Side chains at the interface of a minibinder and a TlpA family reductase

The surface we are looking at is made mostly of loops. It offers a tryptophan beside a pair of prolines, a nonpolar patch of leucine, alanine and isoleucine, and a scattering of threonines and charged side chains. It belongs to our target, a TlpA family protein disulfide reductase from Bacillales, and it is covered by a helical minibinder of 63 residues. Every structure and every effect on binding here is a computational call, with nothing measured.

The target sequence: MKRNSGFALIALAALLGWGWFTQEAAPEQETSQTVGTQRGNLAPDFSLMTAEGEAIRLSDLRGKKVIVNLWATWCPPCRAEIPDMQAFYEANKDNGVAILGVNLTATETSVENVAAFVKTYGMTFPVLLDVDKEVGSQFQAISIPTSYIIDSRGVIREKFIGPMDQEKMEKMISSLE

The starting binder: QSQEVLEERLAYFREYLKQYYKENGSPYMSESEIMEFIPDFDEESKAEFLRRVKEIRKELLAQ

Predicted complex (target, then binder):
Amino acid sequence: MKRNSGFALIALAALLGWGWFTQEAAPEQETSQTVGTQRGNLAPDFSLMTAEGEAIRLSDLRGKKVIVNLWATWCPPCRAEIPDMQAFYEANKDNGVAILGVNLTATETSVENVAAFVKTYGMTFPVLLDVDKEVGSQFQAISIPTSYIIDSRGVIREKFIGPMDQEKMEKMISSLE
Amino acid sequence: QSQEVLEERLAYFREYLKQYYKENGSPYMSESEIMEFIPDFDEESKAEFLRRVKEIRKELLAQ
């Protein structure tokens, strides 16, 4: 017996106590979700550092709608997108929306250049440094900018290649649960 | 710039140029547009990047 078995003798008490502890084993769409980078997948988890040394983990943002944006400072369409992404962030950050700006740091001349760029462009959402190419590879960021629109359960709802304006970002987020 | 940074940036530029070619019917971006991808490179690395872009264009045209 799975949850009852361990105890031929005391099944009742152990069952009740254990059942309370585990009964929130979710309505388990999430346990049946495939991890991957396609629409409907549970996004692969990651943890990256900001230039200031703060570690941010994607799975800690459950309950929020998340845009994961893969970008670089030298990328012209990435630069063109930043003003609209910043305006979107400011309009939505207090309404359960997060942006993770995943910088493809292996393509950058230095972390210092990334930090200076962030300051110059007035980016106030978290910028995460993918120094080892793990997240860029996992999220298949072959073309940039690439954005993954992730719902509050961590499920990828859209993948968008190319720059987005604020209207597109608003539309994608408003369609999520 | 290190050879690793050059190669990584070229890989991303290749994908951009493929899309540019598809959208414009030509892989011939202006030099000034190409240089916007390497604002942070030193002059030697800029020259090498431009040389490598010519090779990428030949590959795309041969497909």
């Amino acid at each position: 017996m799975k949850r009852n078995s361990g105890f031929a003798l005391i099944a009742l008490a152990a069952l009740l106590g254990w059942g309370w502890f585990t009964q929130e084993a979710a309505p388990e769409q999430e346990t049946s979700q495939t991890v991957g980078t396609q629409r409907g997948n549970l996004a692969p988890d990651f943890s990256l550092m900001t230039a200031e040394g703060e570690a941010i983990r994607l799975s800690d943002l459950r309950g929020k709608k998340v845009i994961v944006n893969l970008w670089a400072t030298w990328c012209p369409p990435c630069r063109a997108e930043i003003p609209d992404m910043q305006a979107f962030y400011e309009a939505n950050k207090d309404n359960g929306v997060a942006i993770l700006g995943v910088n493809l740091t292996a393509t950058e001349t230095s972390v210092e250049n990334v930090a200076a760029f962030v300051k110059t462009y007035g980016m106030t959402f978290p910028v995460l440094l993918d120094v080892d190419k793990e997240v860029g590879s996992q999220f298949q960021a072959i073309s940039i900018p690439t954005s993954y629109i992730i719902d509050s359960r961590g499920v990828i709802r859209e993948k968008f290649i190319g720059p987005m304006d604020q209207e597109k970002m608003e539309k994608m987020i408003s369609s999520l649960e | 710039q290190s050879q690793e940074v050059l190669e990584e940036r070229l890989a991303y530029f290749r994908e951009y140029l493929k899309q540019y070619y598809k959208e414009n019917g030509s892989p011939y971006m202006s030099e000034s547009e190409i240089m916007e991808f390497i604002p942070d490179f030193d002059e030697e690395s800029k020259a090498e990047f431009l040389r490598r872009v010519k090779e990428i264009r030949k590959e795309l045209l041969a497909q």

On the binder's first helix, Glu8 forms a salt bridge with target Lys133, Arg9 lies against target Trp74, and Tyr12 reaches from that tryptophan into the nonpolar patch. From the second helix, Phe37 meets target Trp74 and Pro76, and the following loop passes target Thr109. We compare each candidate with the incumbent, the best design so far.

If we take binder Phe37 to Lys and Asp40 to Gly, predicted binding is likely to be far poorer. The ring against target Trp74 and Pro76 gives way to a charged chain, and the aspartate that hydrogen bonds to target Thr109 is gone. The candidate has no reliable placement on the target, and either loss could be responsible.

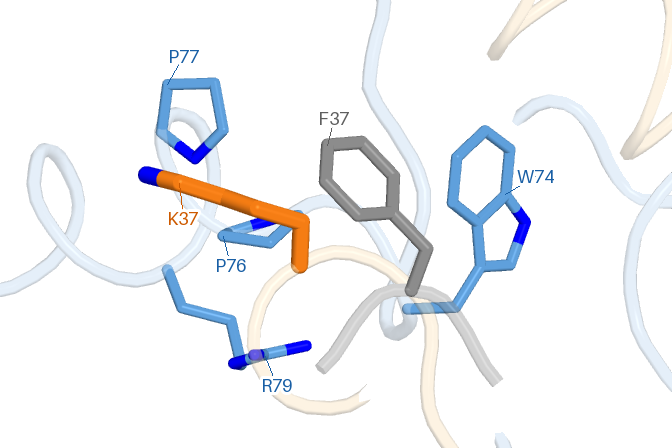
Phe37 to Lys, laid onto the incumbent's pose, with the old side chain gray, the new one orange, and target Trp74, Pro76, Pro77 and Arg79 blue. In every panel, a dashed line is a polar contact in that particular model; the text counts only contacts that most of the models share.

The variant with Tyr12 to Val and Glu15 to Arg is predicted to be a weaker binder than the incumbent. Tyr12 touches target Trp74, Leu104, Thr107, Ile142 and Ile144 and hydrogen bonds to the backbone of Ala141, while binder Glu15 rests on target Ile142. The new contacts are uncertain, but valine is probably too short to span that patch.

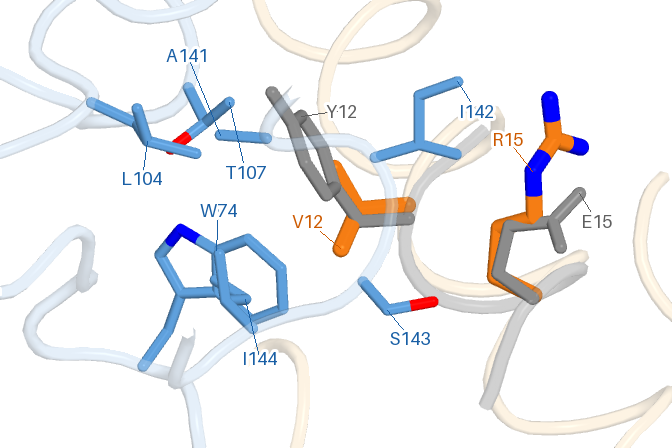
Tyr12 to Val and Glu15 to Arg, near target Trp74, Leu104 and Ile142.

With Glu8 to Phe and Arg9 to Tyr, computed binding comes out much weaker. These rings displace the salt bridge to target Lys133 and the arginine's hydrogen bond to the backbone of target Thr107. No dependable pose emerges, so we cannot tell which matters more.

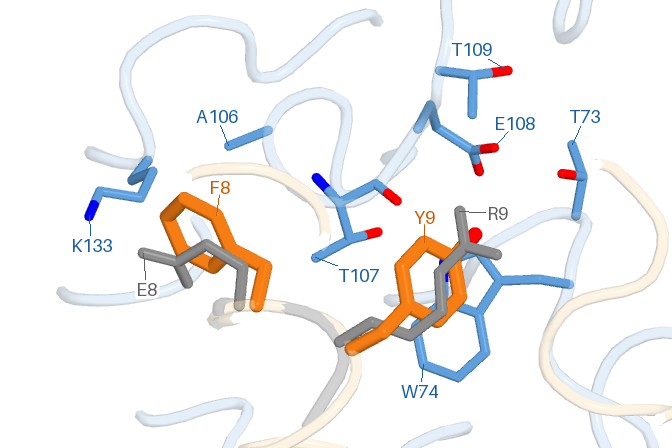
Glu8 to Phe and Arg9 to Tyr, overlaid on the incumbent's pose by target Trp74, Thr107 and Lys133.

What we model next is Glu8 to Phe, Tyr12 to Met, Glu15 to Arg and Glu36 to Trp, and it appears to impair binding severely. Methionine is nonpolar but lacks the flat face that Tyr12 offers the patch. That may contribute, though the salt bridge goes too, and the candidate's position is unresolved.

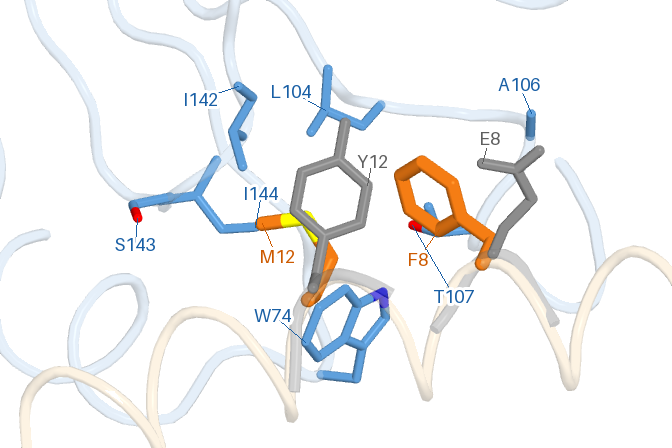
Tyr12 to Met and Glu8 to Phe, overlaid on the incumbent's pose by target Trp74, Thr107 and Ile142.

If we change Gln1 to Ala, Glu15 to Arg, Phe37 to Val and Asp40 to Ser, binding is expected to be far poorer. Gln1 and Asp40 both touch target Thr109 in the incumbent. Valine keeps position 37 nonpolar but may not reach across target Trp74 and Pro76; without a trustworthy pose, that remains a guess.

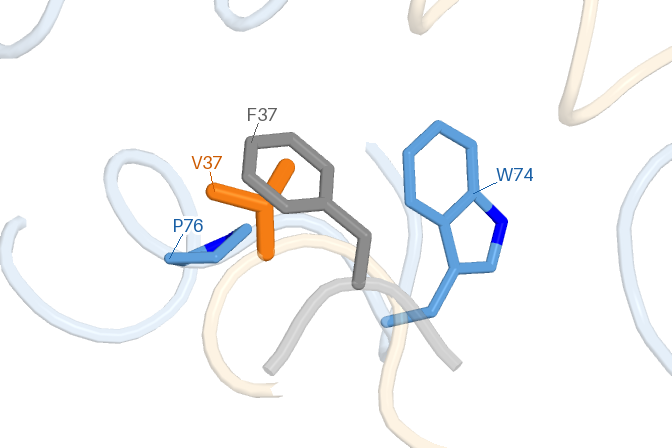
Phe37 to Val, overlaid on the incumbent's pose by target Trp74 and Pro76.

The variant with Pro39 to Lys and Asp40 to Leu is predicted to bind about as well as the incumbent, which stays. Position 39 lets go of target Trp74, and position 40 trades target Thr109 for Asn113. Binder Val5 leaves target Glu108, and binder Glu36 swaps its backbone hydrogen bond to target Arg79 for a salt bridge. The original contacts at 39 and 40 seem replaceable.

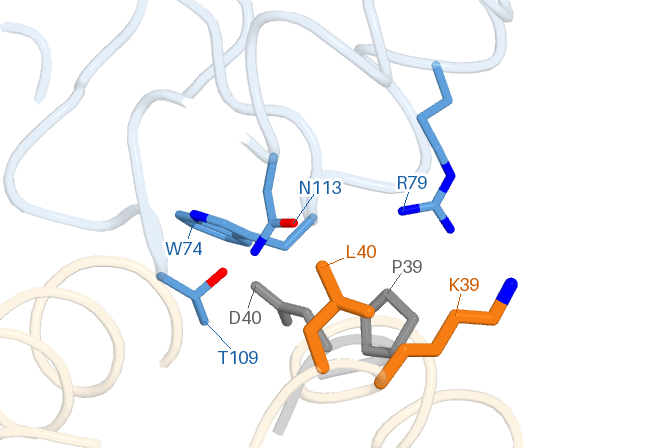
Pro39 to Lys and Asp40 to Leu, with target Trp74, Arg79, Thr109 and Asn113.

With Arg9 to Thr and Asp40 to Leu, modeled binding comes out far weaker, and no clear pose is found. We have just seen Leu40 tolerated, albeit beside Lys39, so suspicion falls on position 9. Threonine probably cannot both lie along target Trp74 and reach the Thr107 backbone as arginine does.

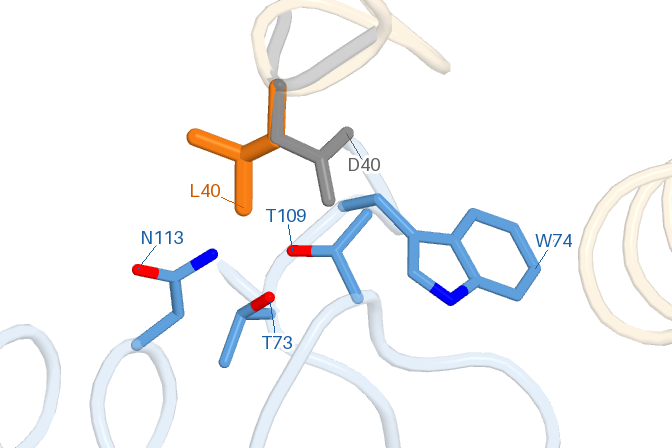
Asp40 to Leu, overlaid on the incumbent's pose by target Trp74, Thr109 and Asn113.

Here we model Glu8 to Leu and Tyr28 to Asn, and the pair appears to enhance binding greatly. Leu8 gives up the salt bridge but stays against target Thr107 and Lys133 and adds Ala106, while binder Val5 slips off target Glu108. Leucine plausibly suits the methyl groups and the lysine's carbon chain there. Position 28 has no lasting target contact before or after, though an indirect contribution is possible. Both replacements carry forward in the new incumbent.

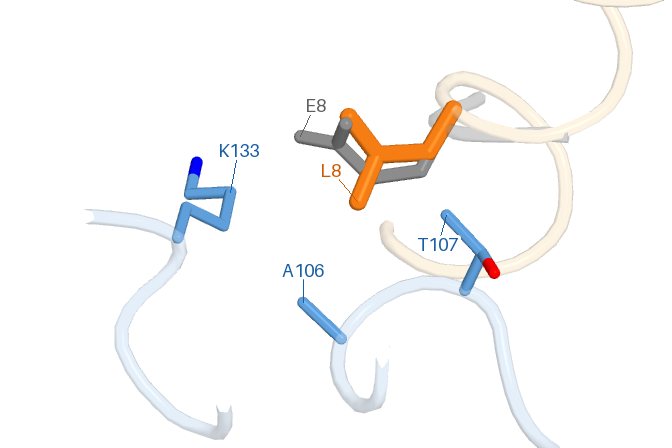
Glu8 to Leu, with target Ala106, Thr107 and Lys133.

If we now take Arg9 to Met, Glu15 to Phe, Phe37 to Tyr and Phe41 to Leu, binding is expected to be much poorer. Methionine has length but cannot donate arginine's hydrogen bond, and tyrosine adds a polar hydroxyl to the ring that meets target Trp74 and Pro76. The pose is too uncertain to test either explanation.

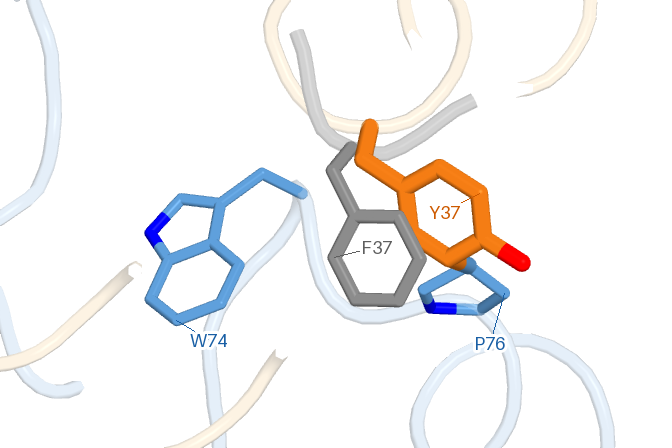
Phe37 to Tyr, with target Trp74 and Pro76.

The variant with Arg9 to Val, Tyr12 to Met, Glu36 to Tyr and Pro39 to Leu is computed to be a far weaker binder. It cannot be placed reliably. Arg9 and Tyr12 both touch target Trp74 and hydrogen bond to the target's backbone, so replacing them together may unseat the first helix.

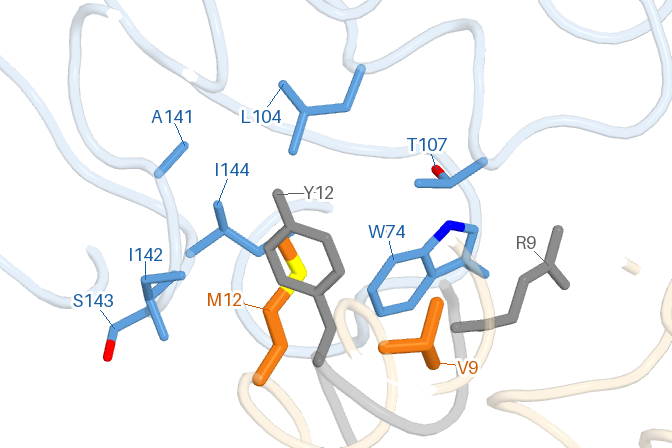
Tyr12 to Met and Arg9 to Val, near target Trp74, Thr107 and Ala141.

With Leu8 to Lys, Arg9 to Ala, Glu36 to His and Phe41 to Met, predicted binding comes out much weaker. Lys8 would bring a positive charge near target Lys133, and alanine removes most of the side chain that lies on target Trp74. Both are inferences from the old contacts, since the new ones are undetermined.

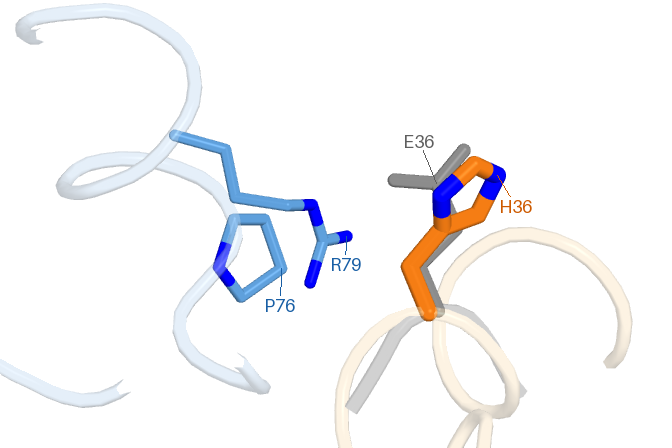
Glu36 to His, overlaid on the incumbent's pose by target Pro76 and Arg79.

What is modeled in this candidate is Tyr12 to Met, Glu15 to Asp, Phe37 to Tyr and Phe41 to Gly, and it appears to impair binding heavily. The ring in the nonpolar patch goes, as does the ring against target Thr109, and glycine may loosen the binder's loop. We have no credible pose to separate these effects.

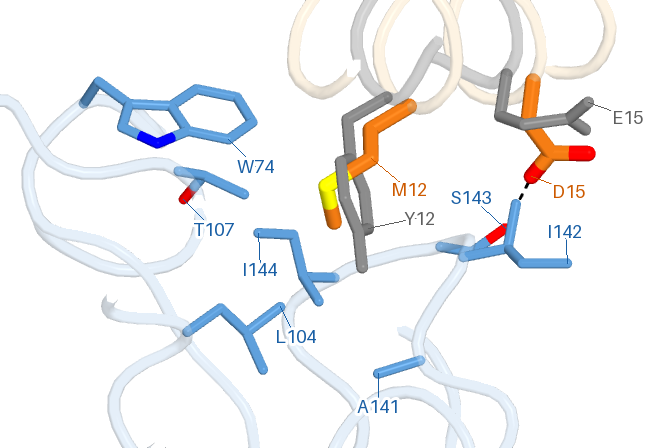
Tyr12 to Met and Glu15 to Asp, near target Trp74, Ile142 and Ile144.

If we change Gln1 to His and Glu36 to Thr, predicted binding is likely to be poorer. His1 loses the contact with target Thr109, while Thr36 keeps the backbone hydrogen bond to target Arg79. The cost may lie in that lost contact, or in removing a negative charge near the arginine.

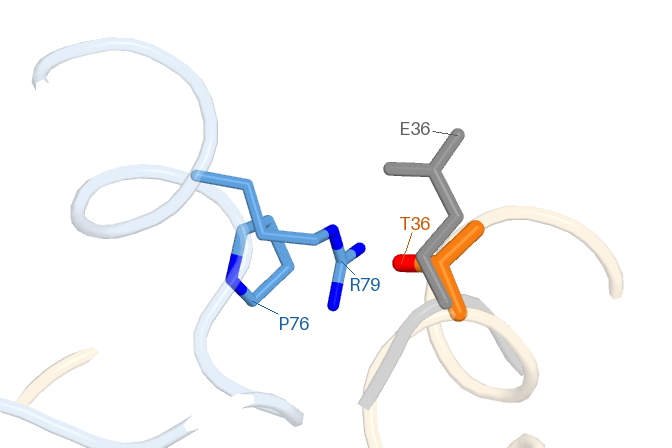
Glu36 to Thr, with target Pro76 and Arg79.

The variant with Leu8 to Gln and Arg9 to Met is predicted to be a much weaker binder, with no settled pose. Glutamine puts a polar amide where leucine meets target Ala106, and methionine cannot make arginine's bond to the target Thr107 backbone. Similar size alone seems insufficient for this pair.

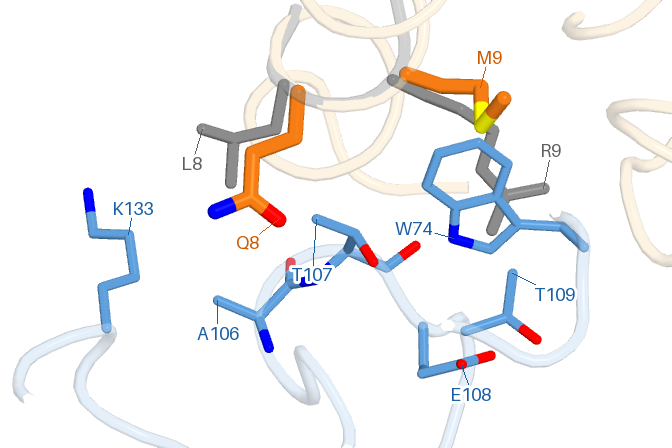
Leu8 to Gln and Arg9 to Met, overlaid on the incumbent's pose by target Trp74, Ala106 and Thr107.

With Glu31 to Asp and Met35 to Lys, computed binding comes out about equal to the incumbent's. These second-helix positions have no consistent contact with the target in either form, which probably explains the indifference. Neither replacement is kept.

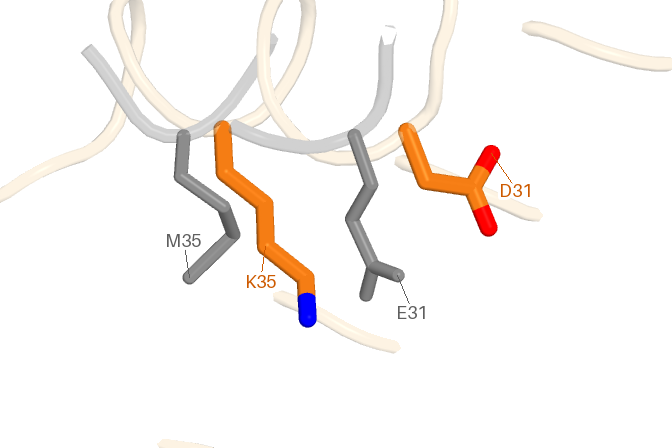
Glu31 to Asp and Met35 to Lys, with no target residue close enough to draw.

Now we model Tyr12 to Phe, Phe37 to Trp, Pro39 to Glu and Phe49 to Tyr, and the set appears to enhance binding. Phe12 loses the hydrogen bond to target Ala141 but keeps the tyrosine's neighbors and adds target Ser143. The larger Trp37 covers target Pro77 as well as Trp74 and Pro76. Glu39 only grazes target Arg79, and position 49 stays out of the interface. Meanwhile binder Asp40 and Phe41 lose their grip on target Thr109, and Asp40 is no longer close to the like charge of target Glu108. Broader ring contact and less repulsion may both help, but no replacement is isolated. All four pass into the new incumbent.

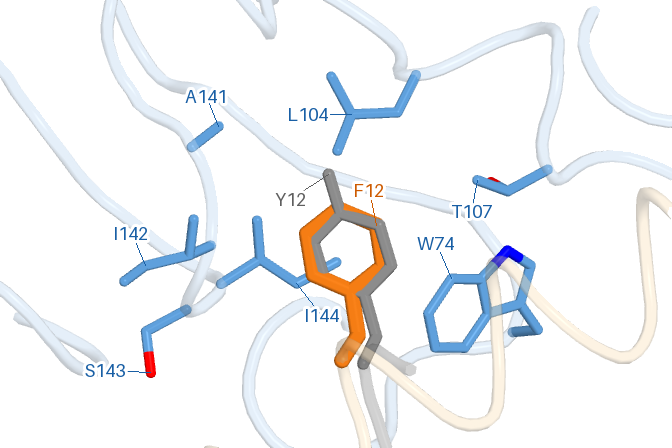
Tyr12 to Phe, near target Trp74, Leu104, Ala141 and Ser143.

If we take Ala11 to Ile and Asp40 to Pro, binding is expected to be far poorer. Position 11 only brushes target Ile142 either way. Pro40 settles against target Trp74, but binder Glu36 loses its backbone hydrogen bond to target Arg79. Proline's rigidity may shift the loop, though these contacts hardly explain so large a drop.

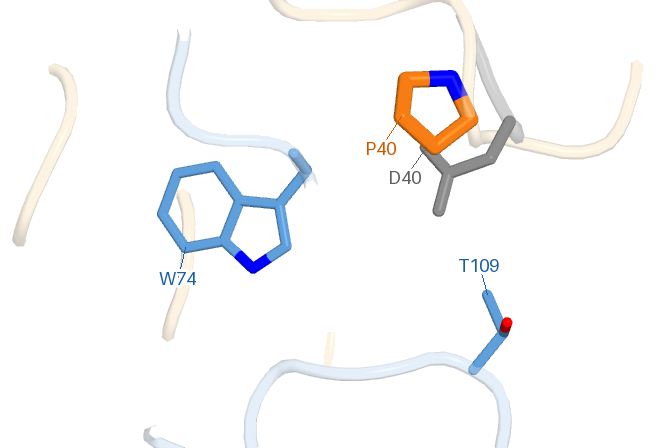
Asp40 to Pro, with target Trp74 and Thr109.

The best design overall therefore carries Glu8 to Leu, Tyr12 to Phe, Tyr28 to Asn, Phe37 to Trp, Pro39 to Glu and Phe49 to Tyr. It is predicted to bind far better than the start, and its interface is modeled with confidence.

Its sequence: QSQEVLELRLAFFREYLKQYYKENGSPNMSESEIMEWIEDFDEESKAEYLRRVKEIRKELLAQ

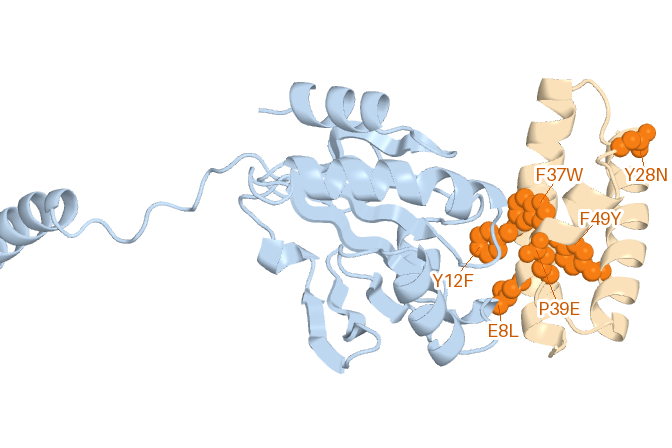
The final complex, with the target pale blue, the binder pale orange, and side chains that differ from the start as orange spheres.

So what does this target want? The predictions favor surrounding its Trp74 with binder positions 9, 12 and 37. At 9 they favor arginine, which also reaches the target's Thr107 backbone; every candidate without it fares far worse, although it is never replaced alone. At 12 they favor an aromatic ring across the nonpolar patch, with the hydroxyl apparently optional. At 37 they favor tryptophan or phenylalanine against the target's proline pair, and at 8 leucine, against target Ala106, Thr107 and Lys133.

Around that center, the best design has Glu4 in a salt bridge with target Lys133, Glu15 on target Ile142, Tyr16 on target Pro77, and Glu36 in a backbone hydrogen bond with target Arg79. Binder positions 31, 35 and 39 seem to allow some freedom.

The predictions lean against valine or methionine at 12, against lysine, valine and even tyrosine at 37, against phenylalanine, lysine or glutamine at 8, and against proline at 40. Each of these comes in the company of other replacements, so treat them as cautions whose individual costs are unknown.